# Minibinder design against a Dothideomycetes AA1-like protein

The target is an AA1-like domain-containing protein from the Dothideomycetes, a class of fungi. The sequence used may represent one domain of it.

Target sequence: MHYLTFTALLLPALSFASPLTARQNPACTPTSYDITDYVYTETTDTANPDADSAHINFSFSSHFVVGAPVVDPAQGSVSCDANSSDGSGGSVPNENECSSGRRNFYFALRGPQERADFQLIHSWQCEGHEWMSSTPHRVDPLNCSDSTEGTVTTRTCTGGPDTFAPQNVRQICSTPTCP

The site spans a face of the target's strands and neighbouring loops, mixing nonpolar, acidic and basic side chains. The binder was a 94-residue miniprotein that met it with four strands and a helix.

Starting binder sequence: MLKIEFVRITVEYEDDDGNIREKVVFLLIDEDDDDLEELIRRGKKIALKRVFPNEFDDDIDDDYALREYGVKEMEFEIFYESGYKITIKLEVEQ

Here is the predicted structure of the unmutated complex.
Amino acid sequence: MHYLTFTALLLPALSFASPLTARQNPACTPTSYDITDYVYTETTDTANPDADSAHINFSFSSHFVVGAPVVDPAQGSVSCDANSSDGSGGSVPNENECSSGRRNFYFALRGPQERADFQLIHSWQCEGHEWMSSTPHRVDPLNCSDSTEGTVTTRTCTGGPDTFAPQNVRQICSTPTCP
Amino acid sequence: MLKIEFVRITVEYEDDDGNIREKVVFLLIDEDDDDLEELIRRGKKIALKRVFPNEFDDDIDDDYALREYGVKEMEFEIFYESGYKITIKLEVEQ
Repeated sequence: MHYLTFTALLLPALSFASPLTARQNPACTPTSYDITDYVYTETTDTANPDADSAHINFSFSSHFVVGAPVVDPAQGSVSCDANSSDGSGGSVPNENECSSGRRNFYFALRGPQERADFQLIHSWQCEGHEWMSSTPHRVDPLNCSDSTEGTVTTRTCTGGPDTFAPQNVRQICSTPTCP
Repeated sequence: MLKIEFVRITVEYEDDDGNIREKVVFLLIDEDDDDLEELIRRGKKIALKRVFPNEFDDDIDDDYALREYGVKEMEFEIFYESGYKITIKLEVEQ
């Protein structure tokens, strides 16, 4: 059966590159995330505490293998912004949309707003299917400084760039048992 | 057993100018309790607090708040860790 050995070697060469990885389907799974230009600003006024305010700002990007069959606005960069004016008192909202909208990228606070500890929710399309990740990430270290003028103190914390891996990547399905 | 990872709540309401608005609320689920009825009850209160933070508190009746704030609908998208998603709509009686 000398020709069967030759035929068997050809079958692996015709195999299915993408579904053979046991590590998060590389064509539909982001290879990495970036957070850049992280800034937290907090203003407090001991003479007027009702004017206390806070702001979070950063950029987010997702990366895929070259030629991946994905539709993801976050490949081009997403601007994220949270303001206490949309929240309560000096606190930003717990959950925040970013510039690509609620169907692409969100972040939520995992603790005090100044900690830069987020739950990142990222959704994209791959091969016509909806995919999602849910990634806890803290921007660390932060470089913080305070500036006081009269009764007003402004605290500014900066961080990043951070590059990290997506977590909890899965395809979204509307049946009880996902194929 | 399916474990719920998070819930996305979309609140559709009419603002004071008569414009239809949408706000999105997320609930991260960090407990193994997946009583869906209780989750929806709790999620409704949390969504009201987050969309109307200067108006709603726990002492206000939920059904009164929904009508008074012009809420037309709340849509709950429940995401399981498996990737399963279900959608439940609560429509506000006018």

All structures and changes in binding described here were predicted by computation, not measured. Each round applied its substitutions to the current lead, the best design up to that point.

## Round 1

Changing threonine 10 to isoleucine in the binder's first strand was predicted to be tolerated. Threonine had only grazed the target's Arg102, whereas isoleucine rested against it. The closer contact brought no clear benefit, and the starting design remained the lead.

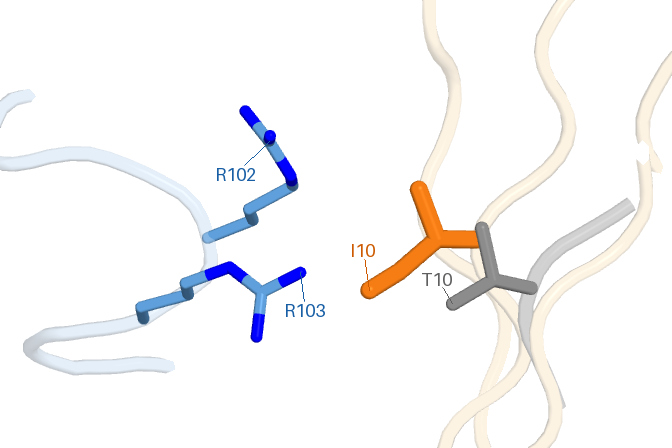
Threonine 10 to isoleucine beside target Arg102 and Arg103, with the old side chain in gray, the new one in orange and target residues in blue. Only one of the repeated predictions is pictured each time, with dashes for its possible hydrogen bonds; the text counts only contacts that most of the models share.

## Round 2

Replacing valine 24 with glycine in the second strand gave a predicted gain. Valine had lain against target Arg102 and Tyr106, while glycine only brushed Arg102. The binder shifted, bringing its Arg8 against target Arg103 and taking its Arg50 off target Asn94. Removing the side chain may have let it settle into a better position. This design became the current lead.

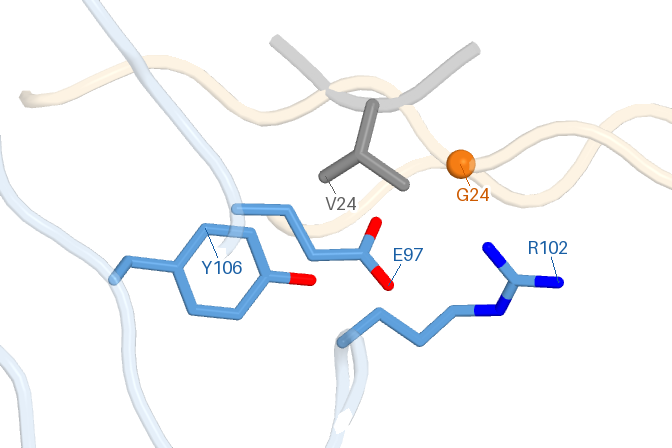
Valine 24 to glycine, with target Glu97, Arg102 and Tyr106.

## Round 3

With glutamate 5 changed to aspartate, the modelled interaction got weaker. The shorter acid in the first strand kept the salt bridge to target Arg170 but lost the hydrogen bond to Ser134. That loss may have mattered in this setting, although binder Phe26 gained contact with target Ala108. The lead was unchanged.

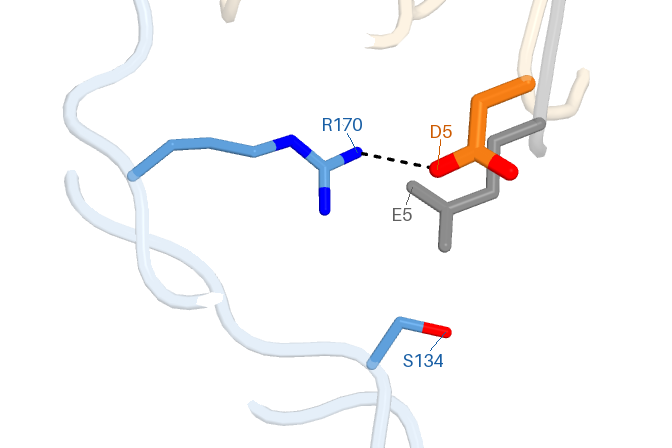
Glutamate 5 to aspartate, with target Ser134 and Arg170.

## Round 4

Substituting valine 25 to threonine left the design level by the score. This second-strand valine had no consistent target contact, and the similarly sized threonine only skimmed target Glu95 and Arg102. Binder Phe26 again reached target Ala108. The substitution was not kept.

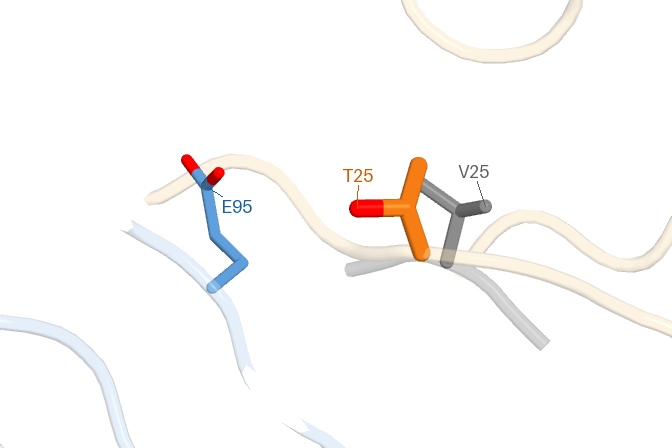
Valine 25 to threonine near target Glu95, with the old binder superimposed on the new pose.

## Round 5

Together, phenylalanine 26 to isoleucine, arginine 50 to asparagine and phenylalanine 76 to isoleucine were predicted to be tolerated. In the second strand, Ile26 kept contact with target Tyr106 and exchanged Glu95 and Asn96 for Ile121. In the helix, Asn50 replaced a salt bridge to target Glu95 with a hydrogen bond to its backbone. Position 76 stayed out of the interface.

Elsewhere, binder Arg8 hydrogen-bonded to target Ser123, and binder Thr10 and Glu22 met target Arg103 and Arg102, respectively. Gains and losses may have cancelled, and the lead stood.

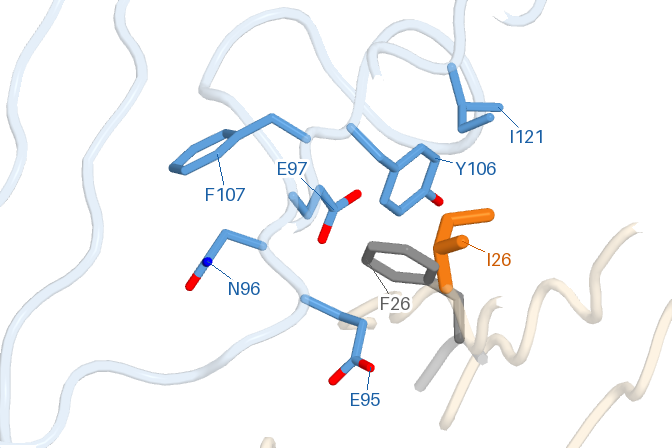
Phenylalanine 26 to isoleucine, with target Glu95, Asn96, Tyr106 and Ile121 among the residues shown.

## Round 6

Combining tyrosine 13 to tryptophan, valine 25 to threonine and phenylalanine 26 to isoleucine produced a predicted loss. Neither residue at first-strand position 13 engaged the target. Thr25 hydrogen-bonded to target Glu95, while Ile26 retained only Tyr106 of the ring's former partners. These contacts did not single out a cause, and the set was dropped.

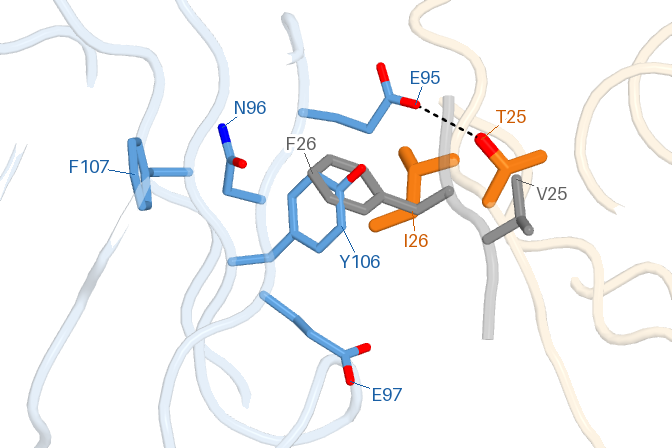
Phenylalanine 26 to isoleucine and valine 25 to threonine, near target Glu95, Asn96 and Tyr106.

## Round 7

Leucine 27 to tyrosine, leucine 28 to lysine and lysine 85 to histidine were jointly predicted to be severely damaging. The complex could not be modelled reliably, so the new contacts were unknown.

In the lead, binder Leu27 had scarcely reached target Glu95, and Leu28 had sat against Ala108 and Gln119. Fourth-strand Lys85 had formed a salt bridge with target Glu130, leaned on Ile172 and paired backbones with Cys173. Adding charge at a leucine contact or losing the salt bridge could each have hurt. None of these substitutions was kept.

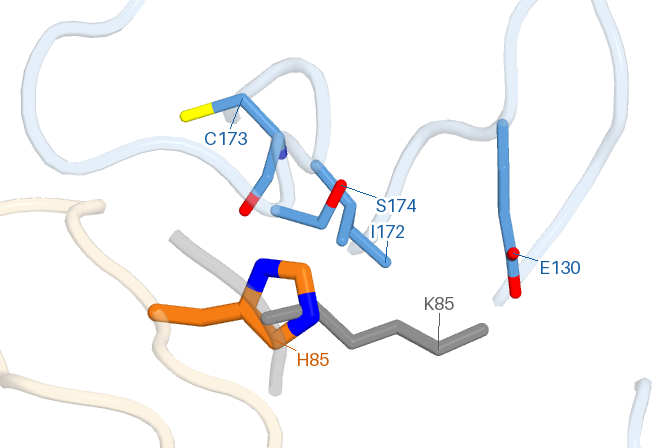
Lysine 85 to histidine, with target Glu130, Ile172, Cys173 and Ser174.

## Round 8

The design with arginine 8 to lysine and lysine 23 to arginine was inferior by the score. First-strand Arg8 had lain against target Arg102 and the like-charged Arg103, hydrogen-bonded to the Arg102 backbone and formed a salt bridge with Glu130. Lysine contacted only Tyr106, suggesting that charge alone could not replace arginine's reach and branched tip. Position 23 also lost its faint contact with target Arg102, so the cause was not isolated. The lead stayed.

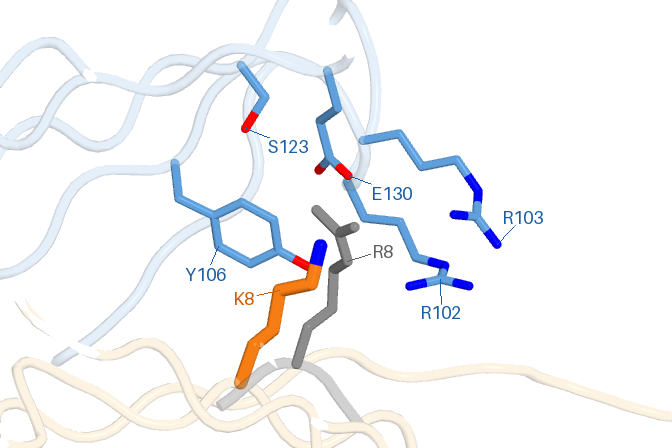
Arginine 8 to lysine, with target Arg102, Arg103, Tyr106, Ser123 and Glu130.

## Round 9

Phenylalanine 6 to valine, valine 25 to threonine and phenylalanine 26 to isoleucine were predicted to be advantageous together. First-strand Val6 kept contact with target Ile121 but gave up Tyr106. Thr25 lightly touched target Arg102, and Ile26 lay against Arg102 and Tyr106, leaving Glu95 and Asn96. Binder Phe79 also reached target Glu130.

Trimming both rings around target Tyr106 may have improved the fit, though the position 6 change was never tested alone. All three substitutions joined Gly24 in the current lead.

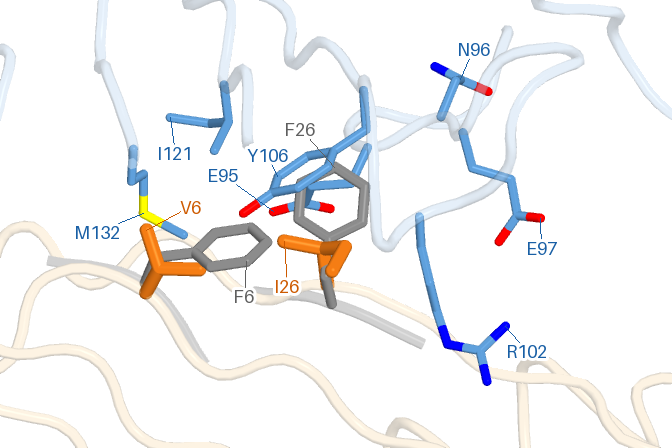
Phenylalanine 26 to isoleucine and phenylalanine 6 to valine, near target Arg102, Tyr106, Ile121 and Met132.

## Round 10

Threonine 25 to glycine, leucine 27 to histidine and glycine 83 to serine left the modelled interaction about the same. Position 25 remained peripheral, while His27 turned a faint contact with target Glu95 into a closer, hydrogen-bonded one. Fourth-strand Ser83 preserved the backbone pairing with target Cys173 and added a hydrogen bond to the Gln171 backbone.

Further hydrogen bonds linked binder Arg50 to target Tyr106, and binder Tyr80 and Ser82 to target Arg170. Such bonds often just replace bonds to water, which may explain the lack of benefit. The lead was retained.

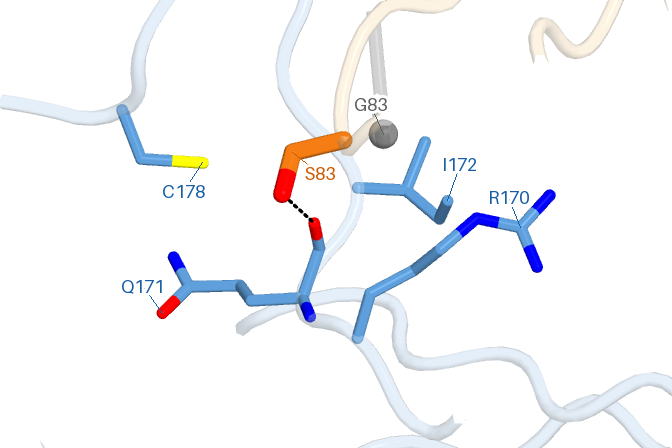
Glycine 83 to serine, with target Arg170, Gln171, Ile172 and Cys178.

## Round 11

Pairing glutamate 5 to aspartate with threonine 10 to isoleucine made the modelled interaction stronger. Asp5 again kept the salt bridge to target Arg170 and lost the bond to Ser134. Ile10 gave up threonine's hydrogen bonds to target Arg102 and Arg103 but rested against both, plausibly on their nonpolar stems.

Binder Arg8 moved from target Arg102 to Tyr106 and hydrogen-bonded to Ser123. Binder Glu22 closed in on target Arg102, while binder Ile9 and Ile26 lost contact with it. Neither substitution had helped alone on earlier leads, so the benefit apparently depended on their pairing or on the intervening changes. Both were carried forward.

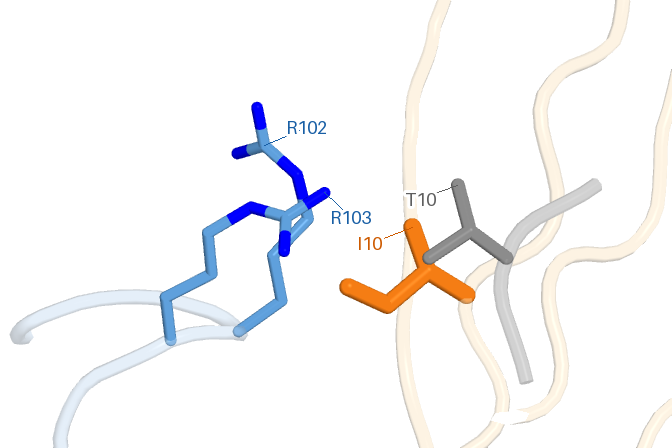
Threonine 10 to isoleucine, with target Arg102 and Arg103.

## Round 12

Changing arginine 8 to methionine caused a large predicted loss. Methionine contacted only target Arg102, forfeiting the Glu130 salt bridge, the Ser123 hydrogen bond and the Tyr106 contact. Binder Ile10, Gly24 and Ile26 also lost their links to target Arg103, Glu97 and Ile121, respectively. Arginine therefore seemed to anchor the wider interface, outweighing any repulsion from target Arg103. It stayed in the lead.

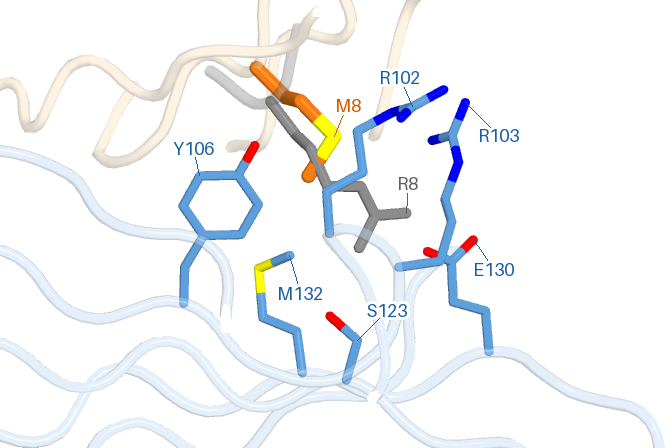
Arginine 8 to methionine, near target Arg102, Tyr106, Ser123 and Glu130.

## Round 13

With arginine 8 to methionine and threonine 25 to valine, the design was far inferior by the score. Met8 again reached only target Arg102, and Val25 lost threonine's slight contacts with Glu95 and Tyr106. Binder Ile10, Glu22 and Gly24 lost contacts too. The previous round suggested that removing arginine was enough to explain this result. Neither substitution was kept.

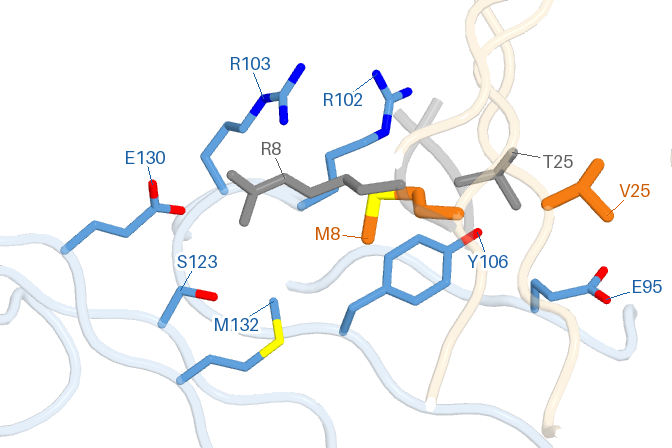
Arginine 8 to methionine and threonine 25 to valine, near target Glu95, Arg102, Tyr106 and Glu130.

## Round 14

The modelled interaction got much weaker with arginine 8 to phenylalanine and leucine 28 to glutamine. Phe8 lay against target Ile121 and Met132 but could not supply arginine's polar bonds. Gln28 kept target Gln119 and lost the nonpolar Ala108 and Ile121. Binder Ile10, Gly24 and Arg50 also shed contacts. Either substitution could have contributed, and both were discarded.

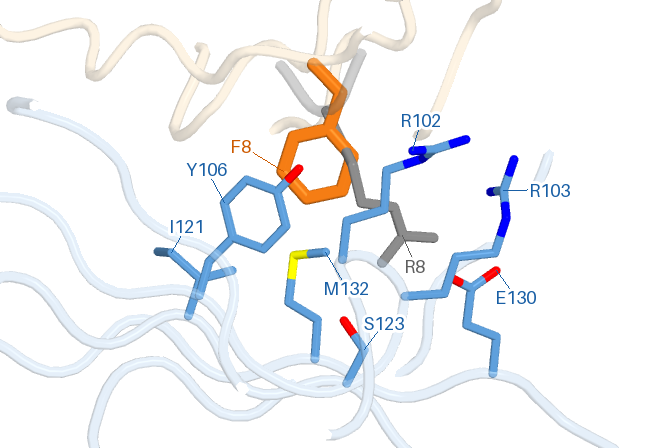
Arginine 8 to phenylalanine, near target Tyr106, Ile121, Ser123, Glu130 and Met132.

## Round 15

Isoleucine 10 to aspartate with lysine 85 to proline was predicted to be highly damaging. Asp10 traded nonpolar contact for salt bridges with target Arg102 and Arg103. Pro85 still touched target Ile172 but lost the Glu130 salt bridge and the backbone bond to Cys173. Proline lacks an amide hydrogen, so broken strand pairing was a plausible, though unisolated, cause. Binder Arg8, Gly24 and Ile26 also lost contacts, and the lead was unchanged.

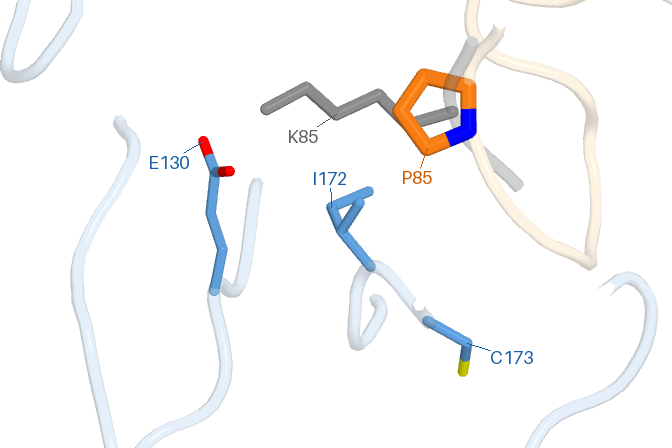
Lysine 85 to proline, with target Glu130, Ile172 and Cys173.

## The resulting design

The best design came from round 11 and carried Asp5, Val6, Ile10, Gly24, Thr25 and Ile26. It was far superior to the start by the score, and its interface was predicted with confidence.

Final binder sequence: MLKIDVVRIIVEYEDDDGNIREKGTILLIDEDDDDLEELIRRGKKIALKRVFPNEFDDDIDDDYALREYGVKEMEFEIFYESGYKITIKLEVEQ

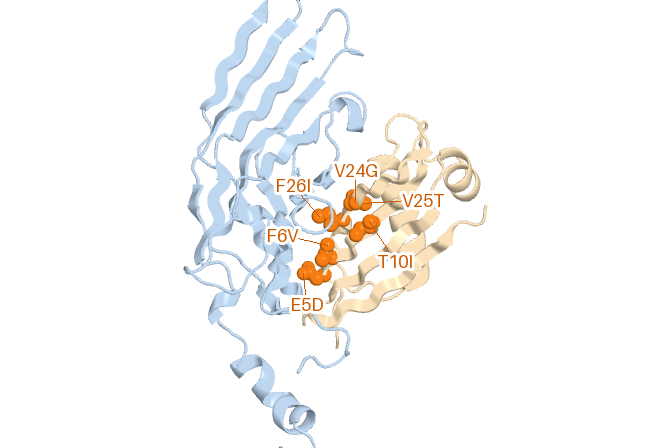
The whole final complex, with the target in pale blue, the binder in pale orange and side chains that differ from the start as orange spheres.

## What the target wants from a binder

The predictions favored arginine at binder position 8, reaching target Glu130, Ser123 and Tyr106. They also favored a fourth strand paired with target Cys173 through positions 83 and 85, with Lys85 bridging to Glu130. Binder Phe79 covered target Met132 and Ile172, and Tyr84 lay along Ser174 to Pro176, though neither was varied.

Across the target's strands, the best model used glycine at binder position 24, its backbone bonded to target Glu97, and branched nonpolar side chains at 6, 10, 26 and 28. Complementary charges surrounded these: binder Asp5 faced target Arg170, Glu22 faced Arg102, Glu75 and Glu77 faced Arg103, and Arg50 faced Glu95. Binder position 25 appeared permissive.

The predictions argued most clearly against replacing Arg8. Polar residues at 28 and histidine or proline at 85 also looked unfavorable, although they appeared only alongside other substitutions. Extra hydrogen bonds or salt bridges did not ensure a predicted gain, and a substitution's effect could change with the rest of the design.